# A Nanobody Against a SWIM-Type Domain: Residue Swaps at the Interface

The target is the SWIM type domain-containing protein from an Acidobacteriota bacterium, and the binder is a nanobody.

Target sequence: MFKLVLSNPEKQLKNGFEKCRQMHPKVSINGAIGNYHVIGNENKYNVKLFRDERGQKIAECCCKANENGMFCYHIAAAVLAHTGIMRQRQAA

Starting nanobody sequence, the first parent sequence: QVQLQESGGGLVQAGGSLRLSCAASGTTVRTKNMGWYRQAPGKEREFVAAITSHNVEVYADSVKGRFTISRDNAKNTVYLQMNSLKPEDTAVYYCAVDEEGRVDYWDFQYWGQGTQVTVSS

A model of the two together, with the target as the first chain:
Amino acid sequence: MFKLVLSNPEKQLKNGFEKCRQMHPKVSINGAIGNYHVIGNENKYNVKLFRDERGQKIAECCCKANENGMFCYHIAAAVLAHTGIMRQRQAA
Amino acid sequence: QVQLQESGGGLVQAGGSLRLSCAASGTTVRTKNMGWYRQAPGKEREFVAAITSHNVEVYADSVKGRFTISRDNAKNTVYLQMNSLKPEDTAVYYCAVDEEGRVDYWDFQYWGQGTQVTVSS
């Protein structure tokens, strides 16, 4: 599993966000905030979003693209879910 | 001005189904982030489901596999199909819209008045 640093998610995940429009992925929390199930067409993927000890935003996915150090639409979908959930917790 | 009106709540036996509707005016559901939240007596409001402007469906762990969010752009309405209902799903359900519609996050500014869902054992 390859840890990807999200230094500029809007730019890094631009193609992933657009691919979500085609793939219509479903995202759910997997036990705790930061752990997500992402369901695309037929496969399920686990995505983790967390900060490392230096405070960097890290993304991991169990898909083949992540094994090659690439950003996938599964990470993009999880980021959309995560930031929305985190903002609502802050506002409350 | 943006207004959201929920409907479809009611009393249902455990294991039953309900479909909630959220009719929107003053905004377009197709281009926005839309969400459903719920609040049970004595508890904080909690996230249930959302559908983003990029058609990503997002579900809380407690409802995944049982609830489905969707939208009907022609009717400018968002739905929450609730199947296999449990007493723990008893709450007031609120619809919300994020008018900003930013790609990498959502933050709801407008909320409906809520519709009561009561699930009896």
């Amino acid at each position: 599993m390859f840890k990807l640093v999200l230094s500029n998610p809007e730019k890094q995940l631009k193609n992933g966000f657009e691919k979500c429009r085609q793939m219509h992925p479903k995202v759910s929390i997997n036990g705790a905030i930061g752990n997500y199930h992402v369901i695309g067409n037929e496969n399920k993927y686990n995505v983790k979003l967390f900060r490392d000890e230096r405070g960097q935003k890290i993304a991991e996915c169990c898909c083949k693209a992540n094994e090659n150090g690439m950003f996938c639409y599964h990470i993009a979908a999880a980021v959309l879910a995560h930031t929305g959930i985190m903002r609502q917790r802050q506002a409350a | 001005q943006v207004q959201l009106q929920e409907s479809g709540g009611g009393l249902v036996q455990a294991g039953g189904s309900l479909r909630l509707s959220c009719a929107a005016s003053g905004t377009t559901v197709r281009t926005k982030n839309m969400g459903w939240y719920r609040q049970a007596p004595g508890k904080e409001r909690e996230f249930v489901a959302a559908i983003t402007s990029h058609n990503v469906e997002v579900y809380a762990d407690s409802v995944k596999g049982r609830f489905t969010i969707s939208r009907d752009n022609a009717k400018n309405t968002v739905y929450l199909q609730m199947n296999s209902l449990k007493p723990e799903d008893t709450a007031v359900y609120y619809c919300a819209v994020d008018e900003e519609g930013r790609v990498d996050y959502w933050d709801f500014q407008y909320w409906g008045q809520g519709t009561q869902v009561t699930v009896s054992s």

All structures, and all gains, losses and neutral effects described here, are computed estimates, not measurements. Residues are numbered sequentially along each chain.

1. Step 1 makes one swap in the binder's CDR2, Asn55 to Asp, and predicted binding stays about the same, so the parent sequence is kept. Asn55 rests against the target's His24, in a loop, and Asp55 does likewise. The two side chains are almost equal in size, which may be why the added negative charge changes so little here.

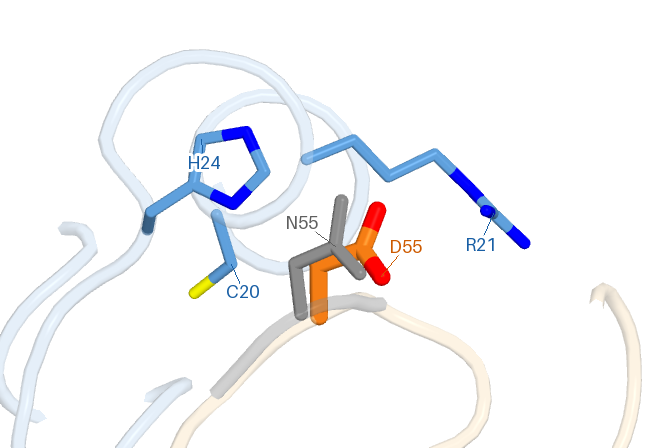
Close-up of Asn55 to Asp near the target's Cys20, Arg21 and His24, with the old side chain in gray, the new one in orange and the target's residues in blue. In every panel, a dashed line is a polar contact in that particular model; the text follows the consensus of the predictions, so the two can differ.

2. Step 2 turns to CDR3 with Trp106 to Phe, which is predicted to destabilize the complex; the parent sequence stands. Trp106 lies against the target's Gly84, and its side chain hydrogen-bonds to the backbone of Leu80. With Phe106 the model no longer settles on a reliable placement, so the new contacts cannot be read. A plausible reason is that Phe is smaller than Trp and has no polar group to make that hydrogen bond.

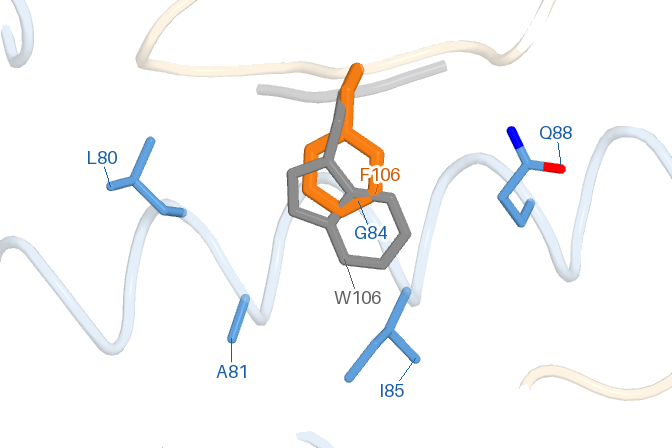
Close-up of Trp106 to Phe with the target's Leu80, Ala81, Gly84, Ile85 and Gln88.

3. Step 3 combines Ser53 to Gln and Asn55 to Gln in CDR2 with Val103 to Leu in CDR3. The triple variant is a better predicted binder, and all three swaps pass into the parent sequence. Residue 53 keeps its backbone hydrogen bond to the target's Arg21. Gln55 still touches His24 and now reaches Arg21 as well, as its longer side chain would allow. Residue 103 shifts from the target's Phe17 to Glu10, while the unchanged His54 gains contact with Leu80. The gain belongs to the set, since no single swap is isolated.

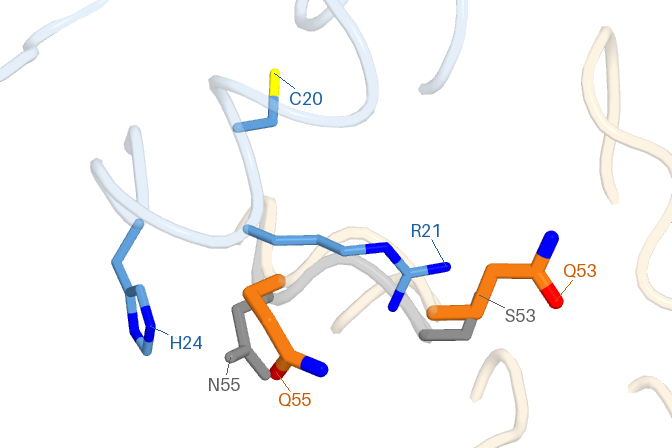
Close-up of Asn55 to Gln and Ser53 to Gln with the target's Cys20, Arg21 and His24.

4. Step 4 makes three CDR3 swaps, Leu103 to Thr, Tyr105 to Phe and Phe108 to Ala, and the result is a far poorer predicted binder. The parent sequence is unchanged. In it, Leu103 touches the target's Glu10, Tyr105 touches Thr83 and Phe108 lies on Gln88. The variant has no trustworthy pose, so the damage cannot be assigned to one residue. Ala108 is much smaller than Phe, and lost aromatic surface may contribute.

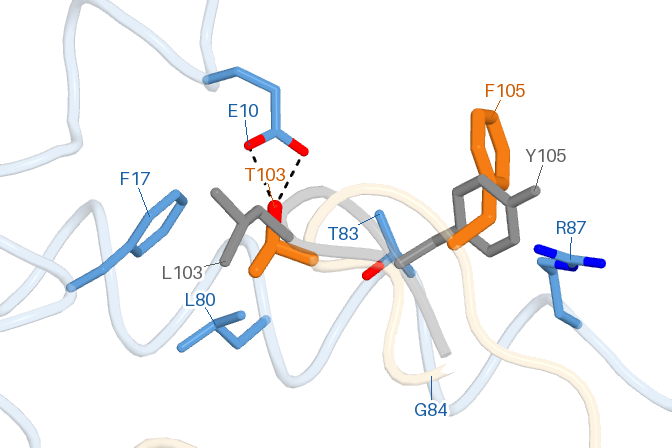
Close-up of Leu103 to Thr and Tyr105 to Phe with the target's Glu10, Phe17, Leu80, Thr83, Gly84 and Arg87.

5. Step 5 tests Leu103 to Met alone. It is predicted to stabilize the complex, and Met103 joins the parent sequence. Leu103 touches only Glu10 on the target, whereas Met103 touches both Glu10 and Phe17, two residues in a helix. Met's longer, flexible, greasy side chain probably helps it cover both.

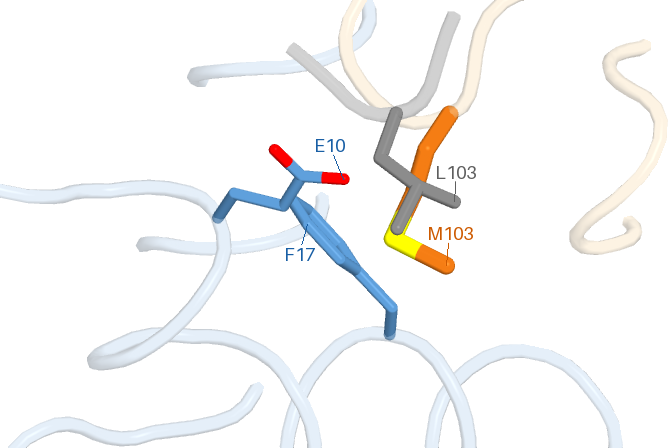
Close-up of Leu103 to Met with the target's Glu10 and Phe17.

6. Step 6 returns to CDR2 with Gln55 to Asp as its sole swap, and the complex is predicted to be strongly destabilized. Gln55 therefore stays. It contacts the target's Arg21 and His24, but Asp55 keeps only His24; elsewhere, the binder's Asp107 loses its contact with Arg87. The shorter side chain may account for the lost reach to Arg21. The contacts do not fully explain so large a drop, particularly as Asp in place of Asn was neutral at this position in step 1.

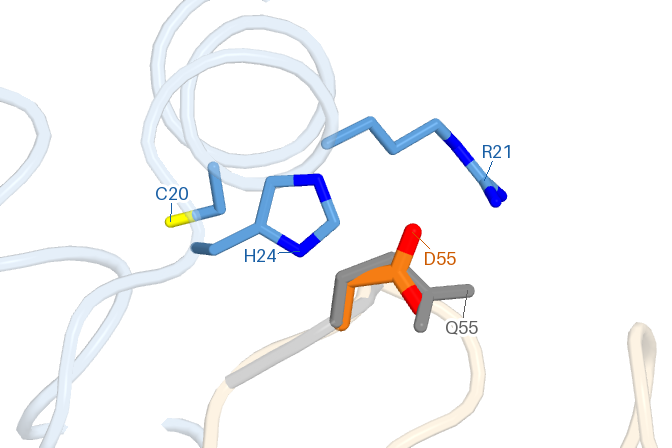
Close-up of Gln55 to Asp with the target's Cys20, Arg21 and His24.

7. Step 7 changes three neighbours in CDR2: His54 to Tyr, Glu57 to Ser and Val58 to Lys. Together they give a far poorer predicted binder, and none is carried forward. In the parent sequence, His54 sits among the target's Phe17, Arg21 and Leu80 and shares a backbone-to-backbone hydrogen bond with Arg21. Glu57 pairs through its backbone with Pro25 and Val27 and touches Lys26, while Val58 covers Ala81. The variant's pose is too uncertain to interpret. One likely contributor is Lys58, which puts a charge where a small greasy side chain met Ala81.

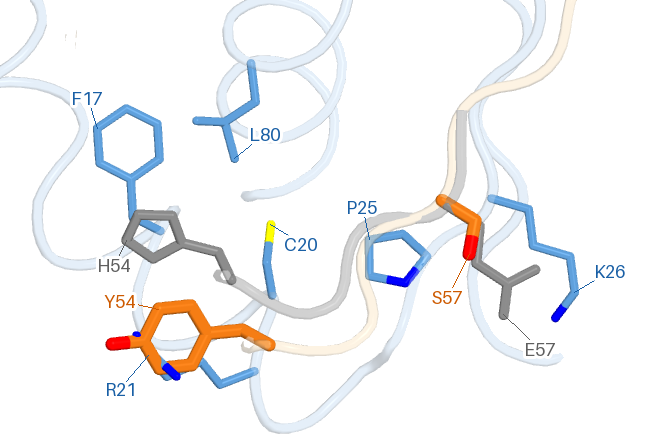
Close-up of His54 to Tyr and Glu57 to Ser, the variant laid onto the earlier design's pose, with the target's Phe17, Cys20, Arg21, Pro25, Lys26 and Leu80.

8. Step 8 pairs two CDR2 swaps, Gln55 to Gly and Glu57 to Thr, with Phe108 to Pro in CDR3. The complex is predicted to be strongly destabilized, and the parent sequence remains. Gly55 has no side chain with which to reach Arg21 and His24, and Thr57 gives up the negative charge beside the target's Lys26. Phe108 only grazes Gln88 in this parent. Again the model offers no dependable pose, so these losses are possible causes, not separate findings.

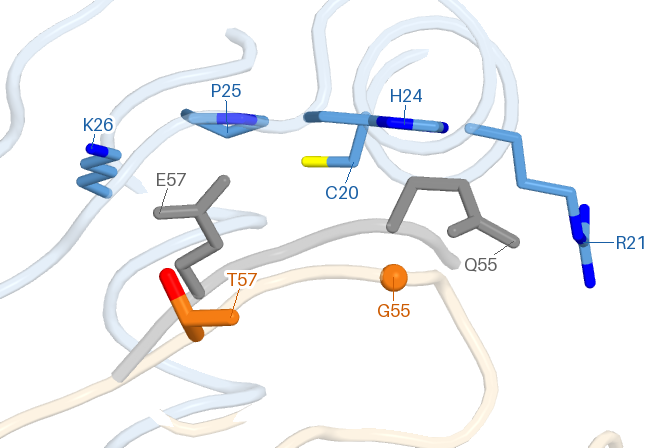
Close-up of Glu57 to Thr and Gln55 to Gly with the target's Cys20, Arg21, His24, Pro25 and Lys26.

9. Step 9 introduces Gln53 to Asn and Tyr59 to Arg in CDR2 and Trp106 to Phe in CDR3, and it yields a far poorer predicted binder. The parent sequence keeps all three original residues. There, Gln53 hydrogen-bonds to Arg21 through its backbone, Tyr59 pairs backbone to backbone with the target strand at Val27 and Ile29, and Trp106 contacts Gly84 and Ile85 while bonding to the backbone of Leu80. None of this can be traced in the variant, whose placement is unreliable. Losing Trp106's size and polar group may again matter, as in step 2, but the shares are not separable.

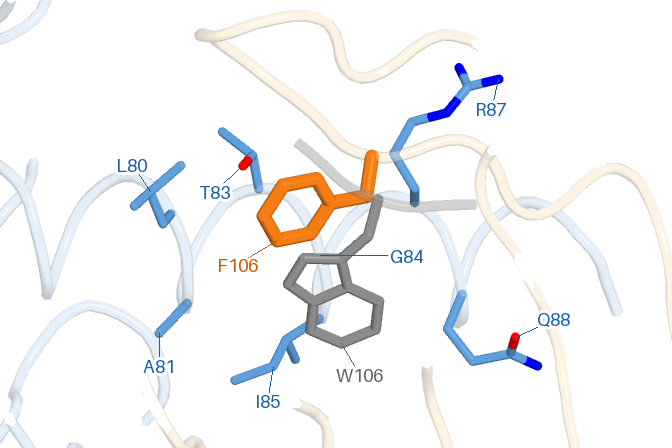
Close-up of Trp106 to Phe with the target's Leu80, Ala81, Thr83, Gly84, Ile85, Arg87 and Gln88.

10. Step 10 joins His54 to Tyr and Gln55 to Asp in CDR2 with Asp107 to Glu in CDR3. It is a poorer predicted binder, so the parent sequence stands. Tyr54 preserves every listed contact of His54, but Asp55 loses Arg21. Asp107 has a salt bridge with the target's Arg87 and a hydrogen bond to Gln88; Glu107 only grazes Gln88. The charge is the same, so the extra length of Glu may misplace it. Small rearrangements elsewhere go both ways, including a new hydrogen bond from Tyr37 to Gln88 and a lost contact between Asp61 and Ile29.

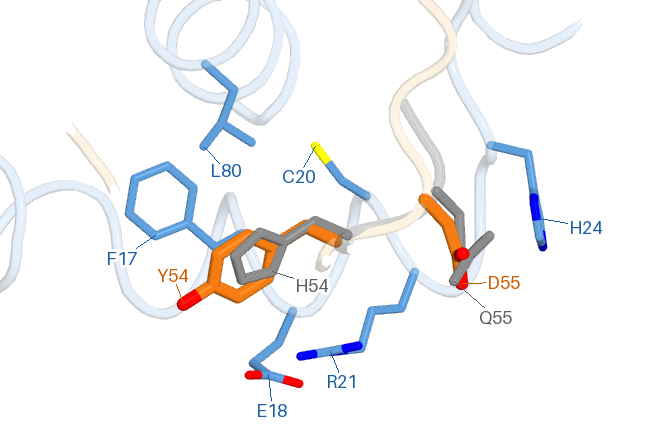
Close-up of His54 to Tyr and Gln55 to Asp with the target's Phe17, Glu18, Cys20, Arg21, His24 and Leu80.

11. Step 11 makes three CDR3 swaps, Met103 to Asn, Asp104 to Tyr and Gln109 to Arg. The complex is predicted to be much more stable, and all three enter the parent sequence. Asn103 merely brushes Glu10, less than Met103 did. Tyr104 touches both Glu10 and Phe17 and keeps the backbone hydrogen bond to Thr83. Removing Asp104's negative charge from beside Glu10 and adding an aromatic ring near Phe17 probably helps. Arg109 lies near the like-charged Arg87, with no evident benefit. Trp106 also gains a hydrogen bond to the backbone of Gly84, and Phe108 gains one from its own backbone to Gln88. The three contributions remain unseparated.

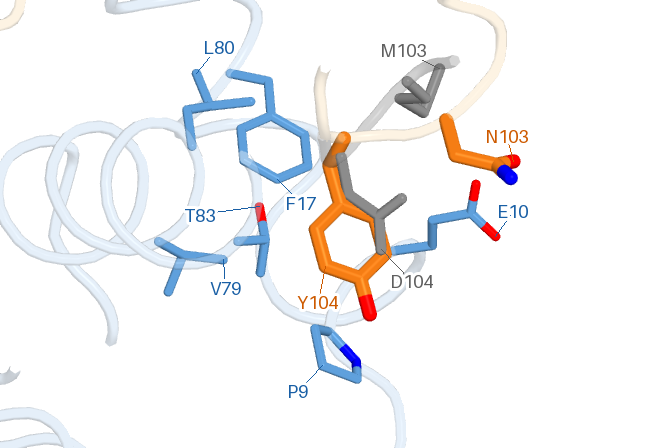
Close-up of Asp104 to Tyr and Met103 to Asn with the target's Pro9, Glu10, Phe17, Val79, Leu80 and Thr83.

12. Step 12 combines Val56 to Thr and Tyr59 to Phe in CDR2 with Tyr104 to Asn in CDR3, giving a far poorer predicted binder; the parent sequence is retained. Thr56 loses Cys20 but still meets Pro25, Val27 and Ala77. Phe59 keeps both backbone pairings with the target strand. Asn104 holds on to Phe17 but loses Glu10 and the hydrogen bond to Thr83. Its small polar side chain offers less surface than Tyr, a likely part of the loss, although His54 gains a hydrogen bond to Arg21.

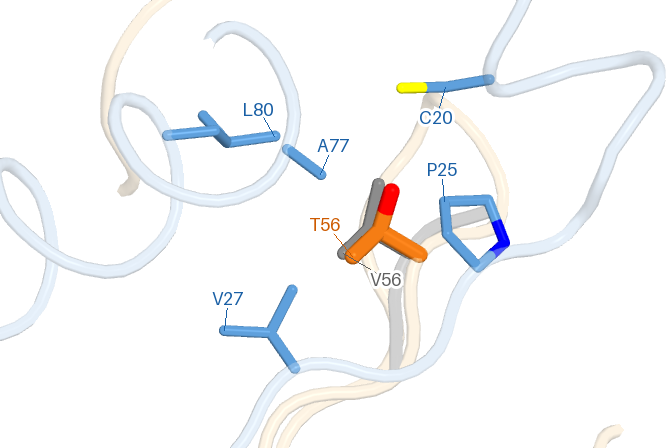
Close-up of Val56 to Thr with the target's Cys20, Pro25, Val27, Ala77 and Leu80.

13. Step 13 alters CDR3 at three places, Tyr104 to Gln, Trp106 to Tyr and Phe108 to Leu, and the complex is predicted to be strongly destabilized. All three swaps are dropped. In the new model none of these residues holds a lasting contact with the target, whereas the parent residues together cover Glu10, Phe17, Ala81, Gly84, Ile85 and Gln88. Phe47 also loses Ile85. Each swap reduces or removes an aromatic side chain, which may weaken the loop's hold, but their effects are combined.

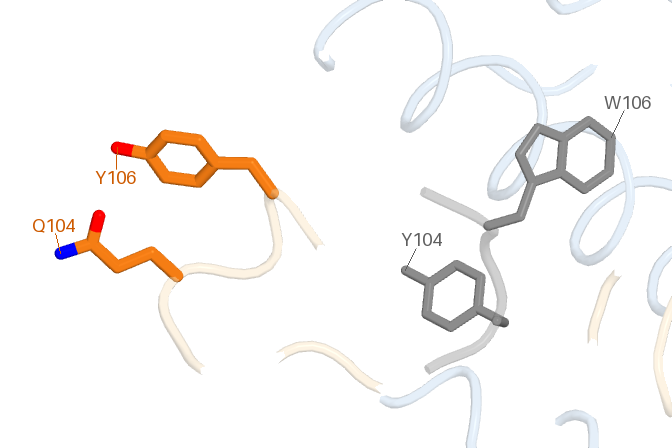
Close-up of Trp106 to Tyr and Tyr104 to Gln, the old binder laid onto the new pose, with no target residue close enough to be drawn.

14. Step 14 stays within CDR2: His54 to Tyr, Val56 to Ser and Glu57 to Ala. The trio is a far poorer predicted binder, and the parent sequence is unchanged. Tyr54 again reproduces the contacts of His54. Ser56 keeps Pro25 but loses Cys20, Val27 and Ala77, while Ala57 keeps its backbone pairing and loses Lys26. Replacing greasy Val with small, polar Ser is a reasonable partial explanation.

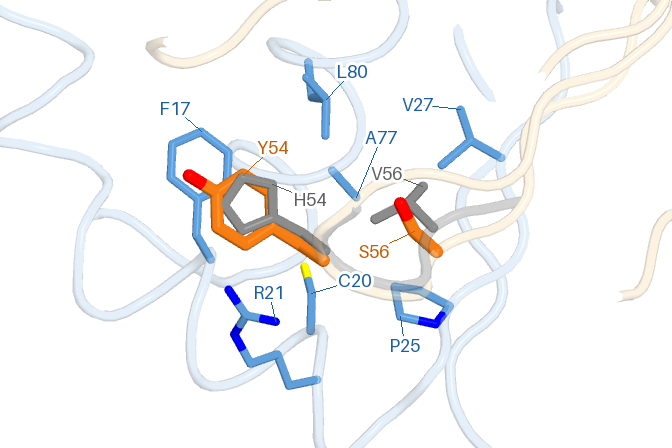
Close-up of His54 to Tyr and Val56 to Ser with the target's Phe17, Cys20, Arg21, Pro25, Val27, Ala77 and Leu80.

15. Step 15 brings together His54 to Gly and Tyr59 to Leu in CDR2 and Tyr105 to Ser in CDR3. Predicted stability falls heavily, and the parent sequence keeps its residues. His54 contacts Phe17, Arg21 and Leu80, and Tyr105 contacts Thr83 and Arg87; Gly and Ser have little side chain to replace them. That loss of bulk may matter, but the model gives no firm pose to confirm it.

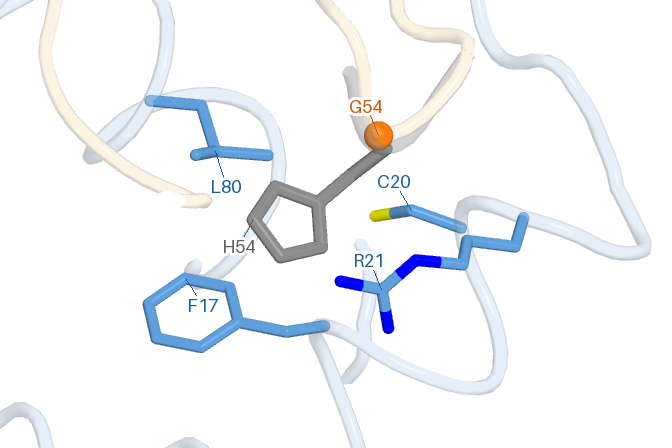
Close-up of His54 to Gly with the target's Phe17, Cys20, Arg21 and Leu80.

16. Step 16 pairs Val58 to Pro in CDR2 with Tyr104 to Arg and Phe108 to Pro in CDR3, and it is a far poorer predicted binder. Nothing is carried forward. The parent residues touch Ala81, the Glu10 and Phe17 pair, and Gln88 respectively. Arg104 could in principle attract Glu10, yet the variant has no dependable pose. The loss of two aromatic rings is one possible factor.

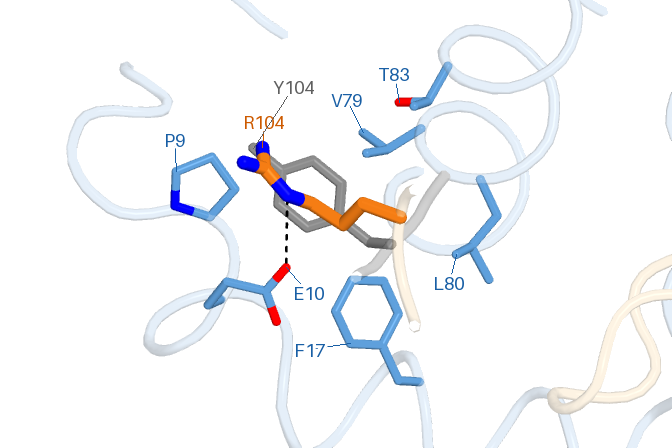
Close-up of Tyr104 to Arg with the target's Pro9, Glu10, Phe17, Val79, Leu80 and Thr83.

17. Step 17 tries Gln55 to Arg and Tyr59 to His in CDR2 with Tyr104 to Ser in CDR3. The complex is predicted to be strongly destabilized, so the parent sequence persists. Arg55 keeps His24 and adds a backbone hydrogen bond to it, but loses Arg21, perhaps through like-charge repulsion. His59 loses its pairing with Ile29. Ser104 hydrogen-bonds to Glu10 and keeps its backbone bond to Thr83, but no longer covers Phe17. New contacts from Glu57 to His24 and from Asn103 to Phe17 do not offset the overall loss.

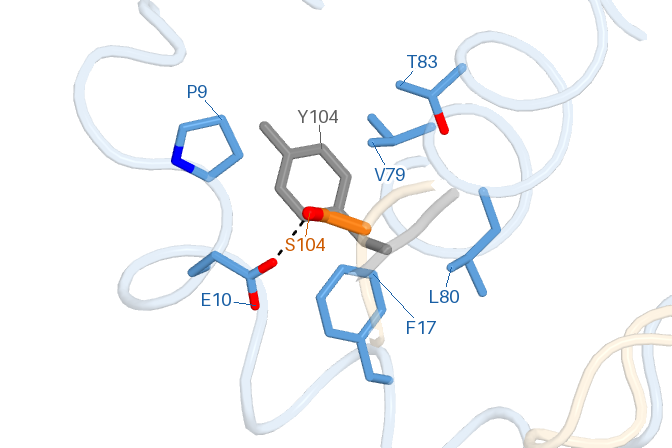
Close-up of Tyr104 to Ser with the target's Pro9, Glu10, Phe17, Val79, Leu80 and Thr83.

18. Step 18 applies Val56 to Ala and Val58 to Ser in CDR2 and Tyr104 to Lys in CDR3, producing a far poorer predicted binder; the parent sequence is kept. Val56 lies against Cys20, Pro25, Val27 and Ala77, and Val58 against Ala81. Both replacements are smaller, and Lys104 lacks Tyr's ring, so reduced greasy surface may contribute. The variant's placement is too unsure to show more.

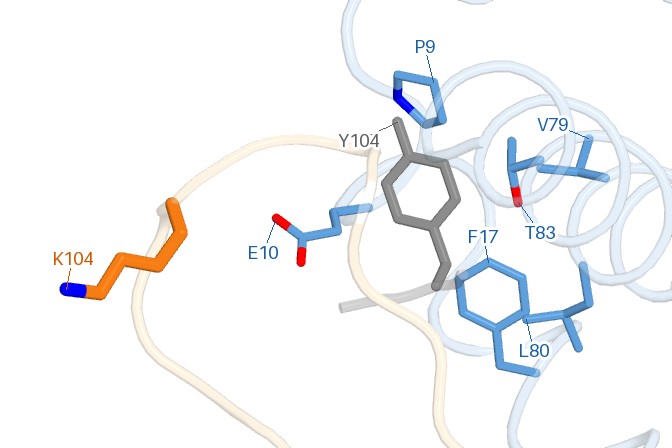
Close-up of Tyr104 to Lys, the variant laid onto the earlier design's pose, with the target's Pro9, Glu10, Phe17, Val79, Leu80 and Thr83.

19. Step 19 isolates one CDR3 swap, Phe108 to Asn, which is predicted to destabilize the complex strongly; Phe108 remains. Phe108 lies on the target's Gln88 and hydrogen-bonds to it through its backbone, while Asn108 only skims it. Tyr105 gains a hydrogen bond to Arg87 but leaves Thr83, and backbone pairing between Tyr59 and Ile29 disappears. Small, polar Asn probably cannot replace the broad aromatic face of Phe.

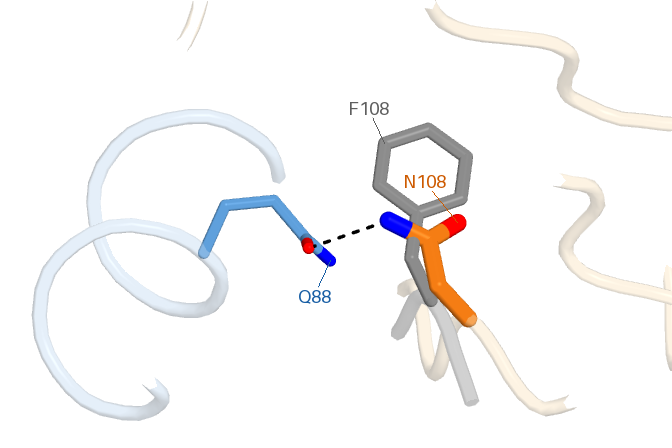
Close-up of Phe108 to Asn with the target's Gln88.

The best design overall is the parent sequence set in step 11. It differs from the starting nanobody by Ser53 to Gln, Asn55 to Gln, Val103 to Asn, Asp104 to Tyr and Gln109 to Arg, and is a far better predicted binder than that start.

Final nanobody sequence: QVQLQESGGGLVQAGGSLRLSCAASGTTVRTKNMGWYRQAPGKEREFVAAITQHQVEVYADSVKGRFTISRDNAKNTVYLQMNSLKPEDTAVYYCAVDEEGRNYYWDFRYWGQGTQVTVSS

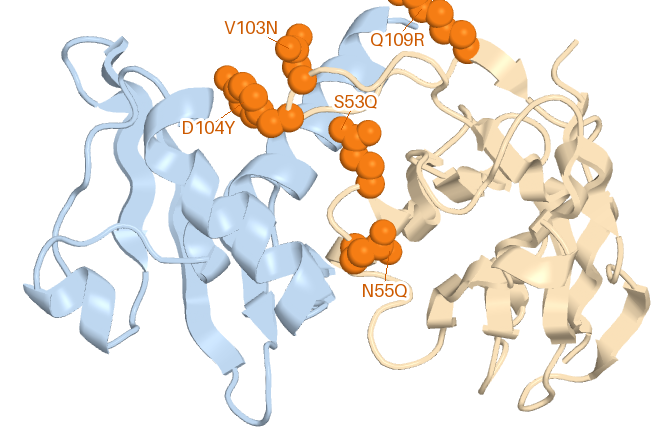
The whole final complex, with the target in pale blue, the binder in pale orange and the side chains that differ from the start shown as orange spheres.

What this target wants, as far as the predictions show, is a CDR2 laid along its strand and a CDR3 rich in aromatic residues. The clearest evidence comes from single swaps. The predictions favor Phe at 108 over Asn, Trp at 106 over Phe, and Gln at 55 over Asp, although Asp matched Asn at 55 in the starting design. Position 103 is more adaptable: Met improves on Leu, and Asn is accepted within a better set.

Other lessons carry more doubt, because the swaps came in groups. Tyr104, beside Glu10 and Phe17, belongs to the best design, and every set replacing it with Asn, Gln, Arg, Ser or Lys does much worse. Small greasy residues seem suited to 56 and 58, near Pro25, Ala77 and Ala81, while Glu57 suits the neighbourhood of Lys26. Tyr at 54 can copy the contacts of His, but appears only in losing sets. Asp107 is worth keeping for its predicted salt bridge with Arg87, whereas Arg109 has no clear role. The predictions advise against trimming the CDR3 aromatics, placing polar or charged residues at 56 or 58, and changing several contact residues at once.